Designing a nanobody against a prealbumin-like fold domain

A glutamate on one of the target's strands stands out, because an arginine and a lysine of the starting nanobody converge on it. The target is a prealbumin-like fold domain-containing protein from Bacillaceae. Nothing here was measured: both the structures and the effects on binding are computed predictions.

Target: EKVTGQFEIVKVDAEDETKVLSDAEFEVYKDGKKVDTLRTDKTGKVISQKLEPGTYTLKETKAPQGYKLLKEEIEVVVEADKVVEVQIENAKEL

Starting nanobody: QVQLVESGGGLVQAGGSLRLSCAASGSISDIKRMGWYRQAPGKQRELVAAILSGNAIQYADSVKGRFTLSRDNAKNTVYLQMNSLKPEDTAVYYCNVKDSGEYWGQGTQVTVSS

Co-folded model of the target and the binder:
């Protein structure tokens, strides 16, 4: 029987982590293959679908309005029976 | 107060490897980010790799697959294993730790010759 876990993205302003950012979009990859697309809600959060434990890659494909697109990819390790919270920052467009 | 001790930089030929380390000591609260930035002459400082909350790891596209960031939680130390080095990787590499404050190391030079 397969065991699953999840991760949750919390998106915040790089200079003020109390300011949450909606409408950031991420593609989720496993072994080079896209397995999901996620979008932060009005609370700045999004939780992944249930996933087999392992390493996943996140790529931001849409920045929140007024913010620079995150160029760096993020590796997240999904653990069995856990929701791993990952706080990710965007810098404002200047 | 947090103190950062960097080591491992130097001169290496293209295709070679280096391993950087950064040990953090002092009064450290919940670490939000710990990792490495770099700055080449005439360029802006850029993220290389960092461990985030939840042990997620962020990599610059230019180093993914070649650099590996790891952490020794018992020693509050991060290591950057840099493989397949290119002349474009030449820069001063800075250790960075963010908790409630933000701290930077003094920098270590990495020079990759062709």
């Amino acid at each position: 029987e397969k065991v699953t876990g999840q991760f949750e993205i919390v998106k915040v302003d790089a200079e003020d982590e109390t300011k949450v950012l909606s409408d950031a979009e991420f593609e989720v990859y496993k072994d080079g293959k896209k397995v999901d697309t996620l979008r932060t809600d009005k609370t700045g959060k999004v939780i992944s679908q249930k996933l087999e434990p392992g390493t996943y890659t996140l790529k931001e494909t849409k920045a929140p309005q007024g913010y620079k697109l995150l160029k760096e990819e993020i590796e997240v390790v999904v653990e069995a029976d856990k929701v791993v919270e990952v706080q990710i920052e965007n810098a404002k467009e200047l | 107060q947090v103190q950062l001790v960097e080591s491992g930089g130097g001169l290496v030929q293209a295709g070679g490897s280096l391993r950087l380390s950064c040990a953090a000591s002092g009064s450290i609260s919940d670490i939000k980010r710990m990792g490495w930035y770099r700055q080449a002459p005439g360029k802006q400082r850029e993220l290389v790799a960092a461990i985030l909350s939840g042990n997620a790891i962020q990599y610059a596209d230019s180093v993914k697959g070649r650099f590996t960031l790891s952490r020794d939680n018992a020693k509050n130390t991060v290591y950057l294993q840099m493989n397949s080095l290119k002349p474009e990787d030449t820069a001063v590499y800075y250790c960075n730790v963010k908790d409630s404050g933000e701290y930077w190391g003094q920098g270590t030079q990495v020079t990759v010759s062709s």

Numbering is sequential along each chain, with no antibody scheme. That glutamate is target Glu89, salt-bridged to binder Arg33 (CDR1) and Lys98 (CDR3). CDR2 pairs backbone to backbone with target Glu73 and Glu75, and its side chains cover target Ile74, Val76 and Val86. Each step edits the reference, the best nanobody so far.

1. Arg33→Lys + Gln58→Asp + Lys98→Arg swaps the basic residues at target Glu89 and replaces a CDR2 glutamine lying against target Glu72 and Ile74. The variant ranks worse, with no reliable placement. Aspartate beside Glu72 may be repelled, though the swaps could also matter.

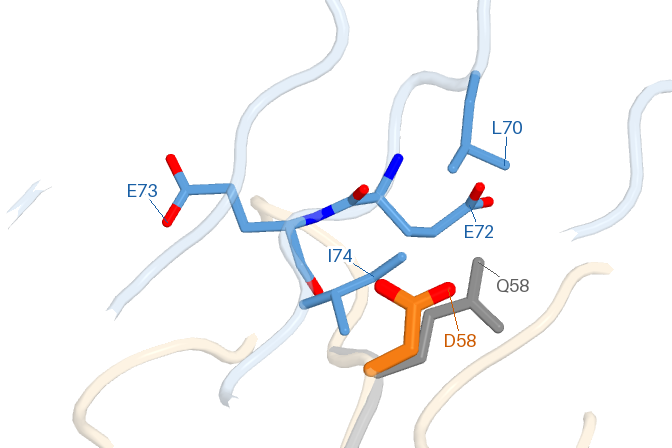
Gln58→Asp, overlaid on the reference pose, by target Leu70, Glu72, Glu73 and Ile74, with the old side chain gray, the new orange and the target blue. Only one of the repeated predictions is pictured each time, with dashes for its possible hydrogen bonds; some don't hold up in repeat predictions, and the text doesn't count them.

2. Arg33→Gly + Gly54→Trp + Tyr59→Arg alters the bridge to target Glu89, a CDR2 glycine grazing target Val84 and Glu85, and a tyrosine that pairs with target Glu73 and rests on Glu75. The edits are predicted to impair binding. The pose is uncertain, and lost charge or added bulk could be responsible.

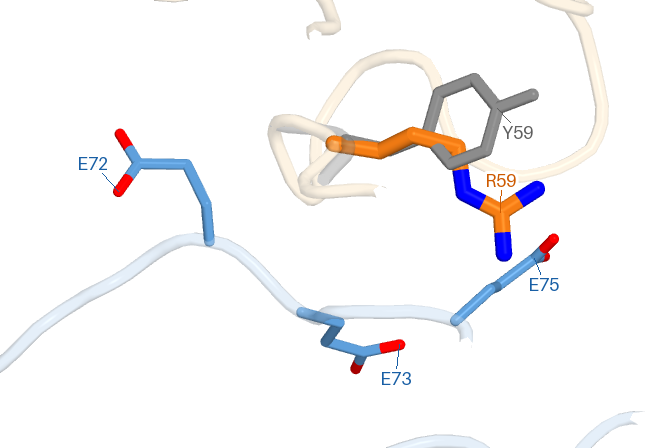
Tyr59→Arg, overlaid on the reference pose, by target Glu72, Glu73 and Glu75.

3. Gln58→Met changes only the side chain lying on target Glu72 and Ile74. This design is predicted to bind more tightly and becomes the reference. Methionine keeps those contacts and reaches target Leu70, so a flexible, nonpolar chain probably suits this patch better than an amide.

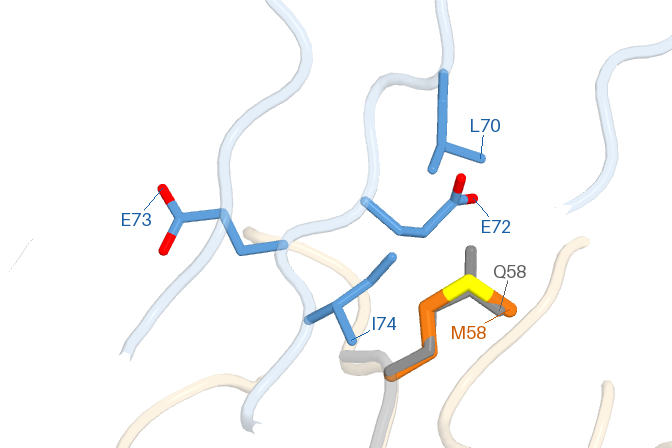
Gln58→Met by target Leu70, Glu72, Glu73 and Ile74.

4. Leu52→Phe + Gly54→Met + Met58→Asn + Tyr59→Phe recasts CDR2. Leu52 skims target Ile74, Val86 and Gln87, Gly54 skims Val84 and Glu85, Met58 covers Leu70, Glu72 and Ile74, and Tyr59 lies along Glu73 and Glu75. The result ranks far worse, without a trustworthy pose. Short, polar asparagine plausibly gives up methionine's packing, but it is not tested alone.

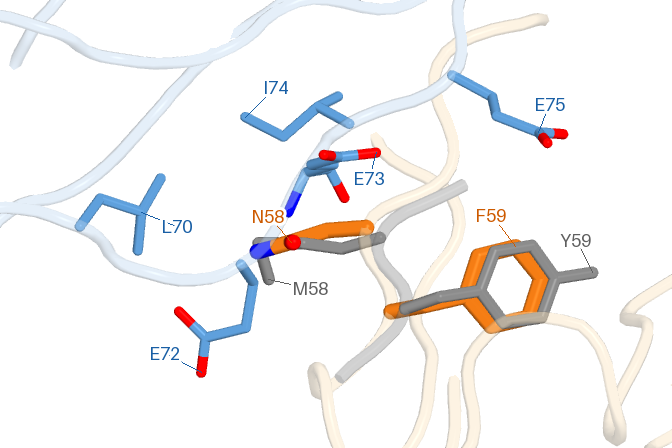
Met58→Asn and Tyr59→Phe by target Leu70 and Glu72 through Glu75.

5. Lys32→Arg + Arg33→Gly + Ser53→Ala + Gly54→Pro involves the CDR1 bridges to target Glu17 and Glu89, a serine bonded to the target Gln87 backbone, and the glycine near target Val84. Binding is predicted to be much diminished. The nanobody docks differently, with Arg32 and Gly33 disengaged, Pro54 on target Glu72 and Ala53 just brushing it. Losing polar anchors while stiffening the turn may explain the move.

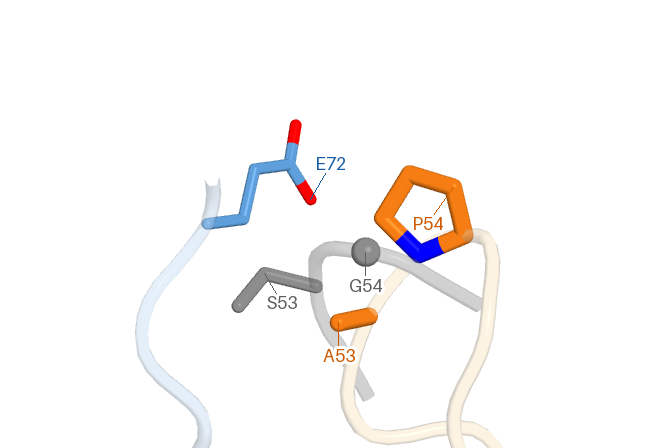
Ser53→Ala and Gly54→Pro by target Glu72, with the old binder overlaid on the new pose.

6. Arg33→Ile + Ser53→Thr + Met58→Gln + Gly101→Leu replaces the partners of target Glu89, Gln87 and the Leu70 patch, plus a CDR3 glycine with no lasting contact. This combination ranks far worse and finds no dependable pose. It gives up both arginine's charge and methionine's reach, so the cause is unresolved.

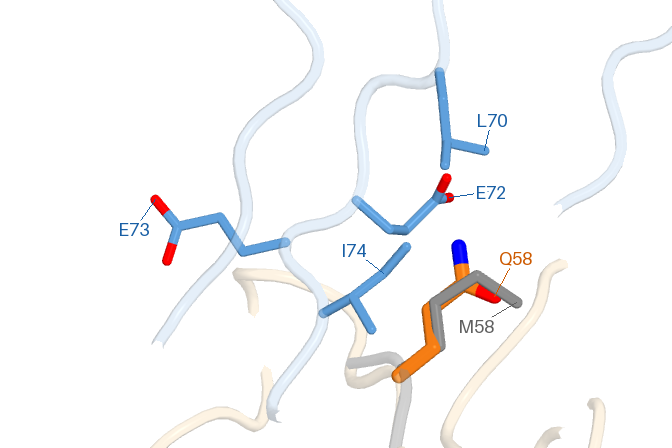
Met58→Gln by target Leu70, Glu72, Glu73 and Ile74.

7. Ala56→Thr enlarges a CDR2 residue seated on target Val86. The nanobody is predicted to bind much more weakly, and its placement becomes unreliable. The likely reason is that a branched, partly polar side chain fits poorly in a snug nonpolar spot.

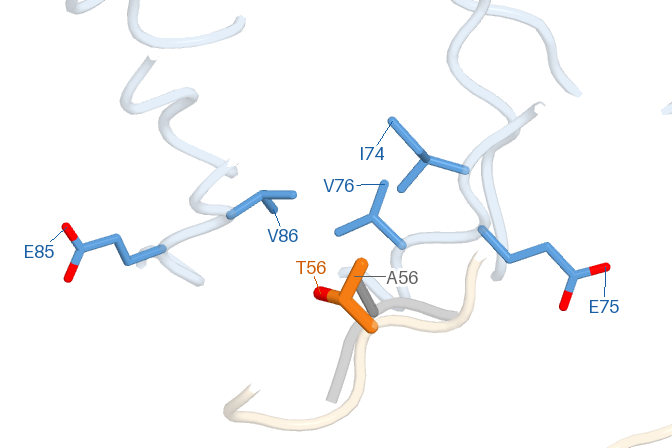
Ala56→Thr by target Ile74, Val76 and Val86.

8. Leu52→Phe + Ser53→Ile + Gly54→Phe + Ile57→Val alters the turn facing target Ile74 and Val84 through Gln87, and the residue whose backbone pairs with target Glu75. The set is predicted to impair binding severely. No credible pose emerges, perhaps because the turn cannot accommodate so much bulk.

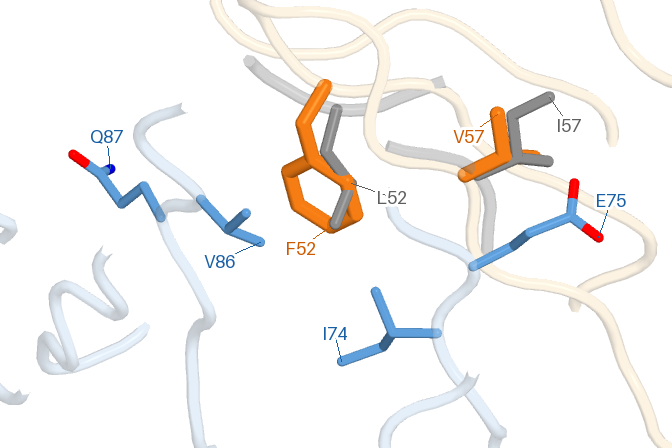
Ile57→Val and Leu52→Phe by target Ile74, Glu75, Val86 and Gln87.

9. Arg33→His isolates the arginine bridging to target Glu89. It ranks worse. Histidine makes no lasting contact; being shorter and mostly neutral, it presumably cannot stand in for a long cation.

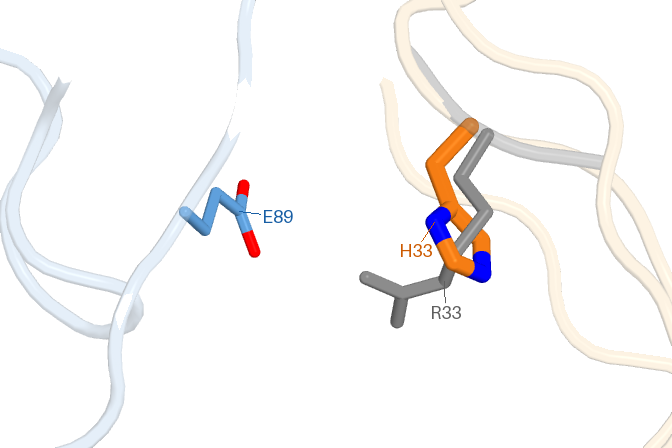
Arg33→His by target Glu89.

10. Ile31→Phe + Arg33→Ile + Ser53→Thr + Met58→Gln changes a CDR1 residue clear of the target, along with the partners of target Glu89, Gln87 and Leu70. Much weaker binding is predicted, with no settled pose. The edits shared with step 6 are the natural suspects.

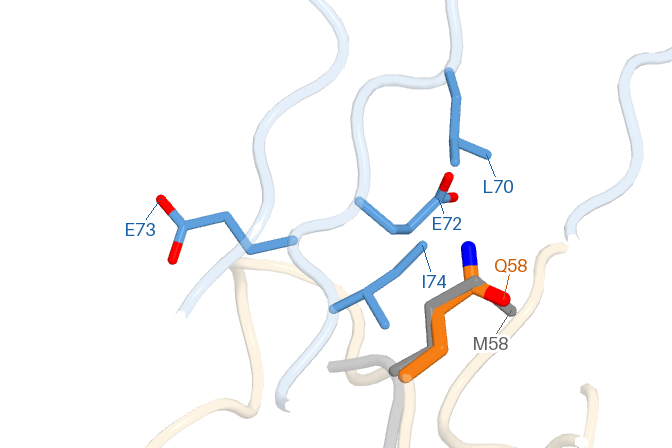
Met58→Gln beside target Leu70, Glu72, Glu73 and Ile74.

11. Leu52→Gln + Gly54→Leu + Ile57→His + Met58→Leu changes light contacts around target Val86, the residue paired with target Glu75, and the methionine on target Leu70. The design ranks far worse. In a different pose, Gln52 meets target Ile74 and Glu75, His57 bonds to Gln87 and Glu89, Leu58 sits on Val86, and Leu54 grazes Glu89. These contacts apparently do not make up for the original strand pairing.

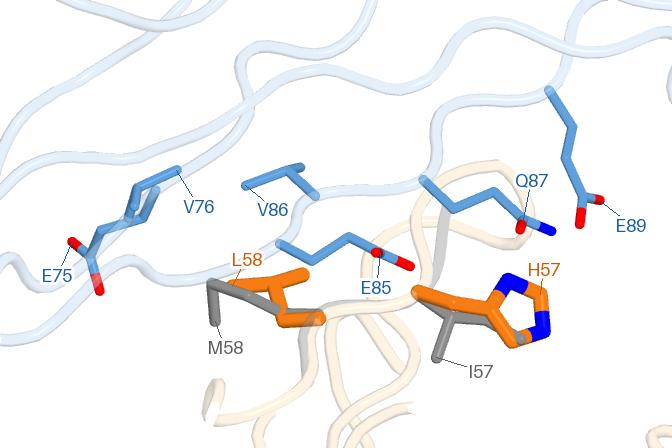
Met58→Leu and Ile57→His by target Glu75, Val86, Gln87 and Glu89, with the old binder overlaid on the new pose.

12. Ile28→Leu + Gly54→Ser + Ile57→Val changes a CDR1 residue away from the interface, the glycine near target Val84 and Glu85, and the partner of target Glu75. Together they are predicted to boost binding, giving a new reference. Ser54 rests on target Val86, Val57 keeps the pairing, and Leu28 stays out of contact. Binder Lys64 gains target Glu75, while Ser53 loses Gln87 and Met58 loses Ile74. The added packing may help, but no edit can be singled out.

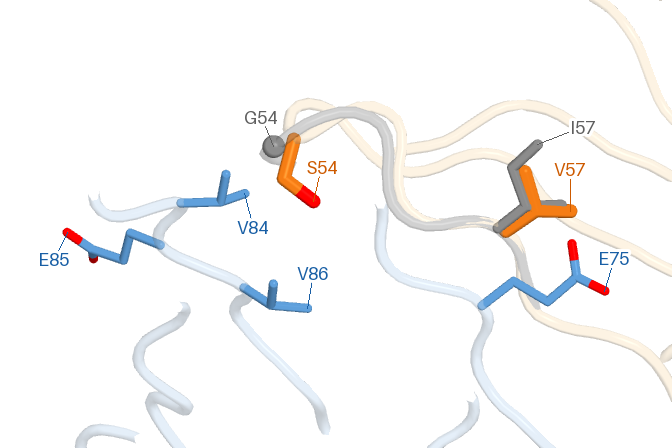
Ile57→Val and Gly54→Ser by target Glu75, Val84, Glu85 and Val86.

13. Leu28→Ile + Ile31→Phe + Ser54→Gly + Val57→Ile undoes step 12 and changes the noncontacting Ile31. Ser54 lies on target Val86, and Val57 pairs with target Glu75. The variant ranks worse. Gly54 only grazes target Val84 and Glu85, Ile57 keeps the pairing, and Met58 regains target Ile74. Neither CDR1 position touches the target, so any effect there is probably indirect.

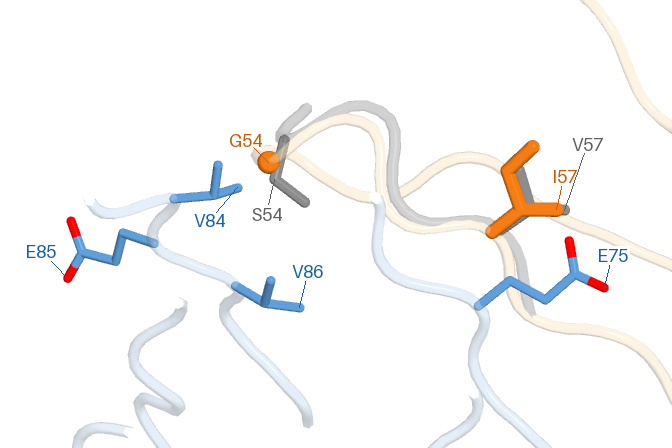
Val57→Ile and Ser54→Gly by target Glu75, Val84, Glu85 and Val86.

14. Ser53→Thr adds a methyl to a residue that now has no stable target contact. The edit is predicted to diminish binding. Thr53 is also unengaged, although Ser54 gains a bond to the target Glu85 backbone and Met58 regains target Ile74. The contacts do not explain the decline.

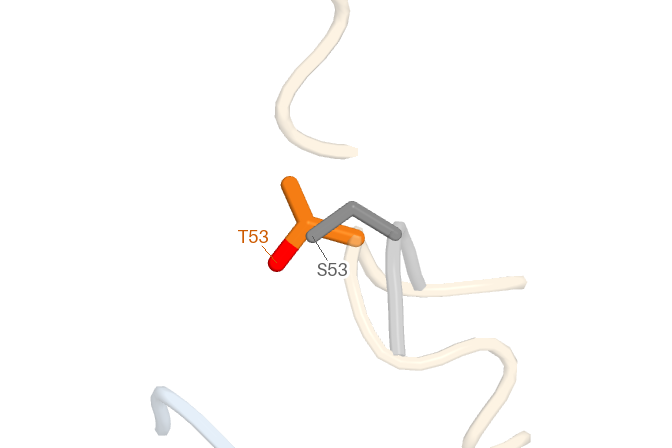
Ser53→Thr, with no target residue close enough to draw.

15. Val57→Tyr puts a ring on the residue paired with target Glu75. Predicted binding is weaker. The pairing survives and binder Asn55 picks up target Val77 and Glu79, but Tyr59 loses its backbone bond to target Glu73, and Lys64 leaves target Thr57 and Glu75. The ring may tilt CDR2 along the strand.

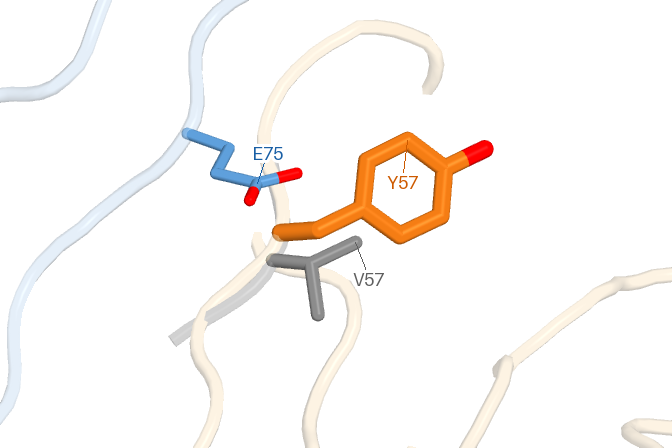
Val57→Tyr by target Glu75.

16. Arg33→Lys + Leu52→Ala + Ser54→Gly + Ala56→Val alters the bridge to target Glu89 and the residues around target Val86. It ranks far worse. Of these positions only Val56 still touches the target, at Val86. Binder Asn55 bonds to target Val77 and Glu79, and Lys32 loses target Glu17. Lysine seems a poor substitute for Arg33, and branching at 56 may again be unwelcome.

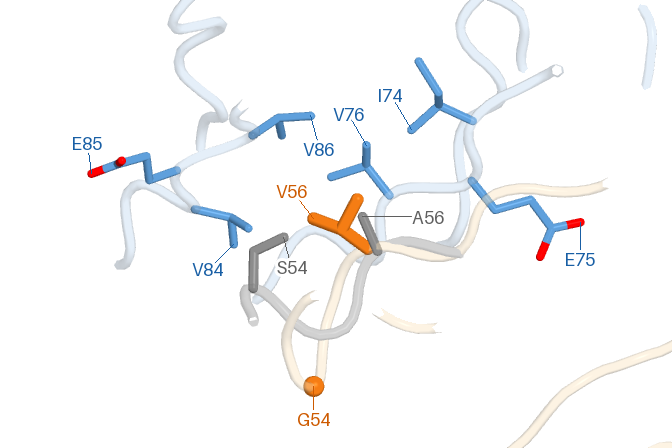
Ala56→Val and Ser54→Gly by target Ile74, Val76, Val84 and Val86.

17. Ser53→Thr + Ser54→Gly + Val57→Ile + Ser100→Gly changes the unengaged Ser53 and CDR3 Ser100, along with the partners of target Val86 and Glu75. The combination is predicted to improve binding and becomes the reference. Thr53 bonds to the backbone of target Glu85 and Gln87, Gly54 skims Val84 and Glu85, Ile57 stays paired, and Gly100 touches nothing. Leu52 and Met58 settle onto target Ile74, while Lys32 loses target Glu17 and Lys64 loses target Thr57 and Glu75. Given step 14, threonine may need a flexible glycine beside it, though that pair is never isolated.

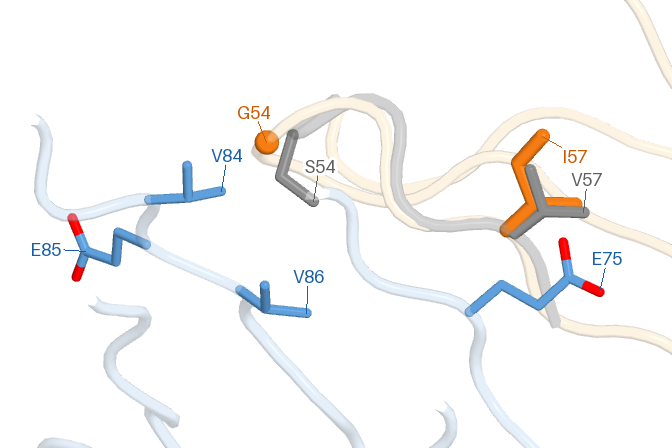
Val57→Ile and Ser54→Gly beside target Glu75, Val84, Glu85 and Val86.

The step 17 design is the best overall, ranking far better than the start with a confidently modelled interface. It carries Ile28→Leu + Ser53→Thr + Gln58→Met + Ser100→Gly.

Final nanobody: QVQLVESGGGLVQAGGSLRLSCAASGSLSDIKRMGWYRQAPGKQRELVAAILTGNAIMYADSVKGRFTLSRDNAKNTVYLQMNSLKPEDTAVYYCNVKDGGEYWGQGTQVTVSS

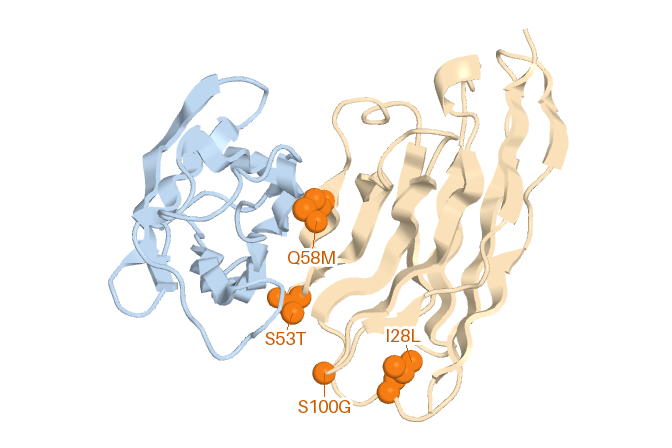
The final complex, target pale blue and binder pale orange, with side chains that differ from the start as orange spheres.

The predictions favor a binder that pairs CDR2 with the target strand at Glu75 and answers the surrounding acids with positive charge: Arg33 and Lys98 for target Glu89, and Lys64 for target Glu73. Binder position 58 prefers methionine, spanning target Leu70, Glu72 and Ile74, with Leu47, Leu52 and Tyr59 packing along the same stretch. Position 56 favors alanine against target Val86, and 57 isoleucine or valine. The turn does best with glycine or serine at 54 and a small hydroxyl side chain at 53, where threonine's value depends on context.

The same predictions argue against replacing Arg33, branching at 56 or placing tyrosine at 57. Bulk at 52 through 54 and short polar or acidic residues at 58 also look unfavorable, although those were tried only in combination.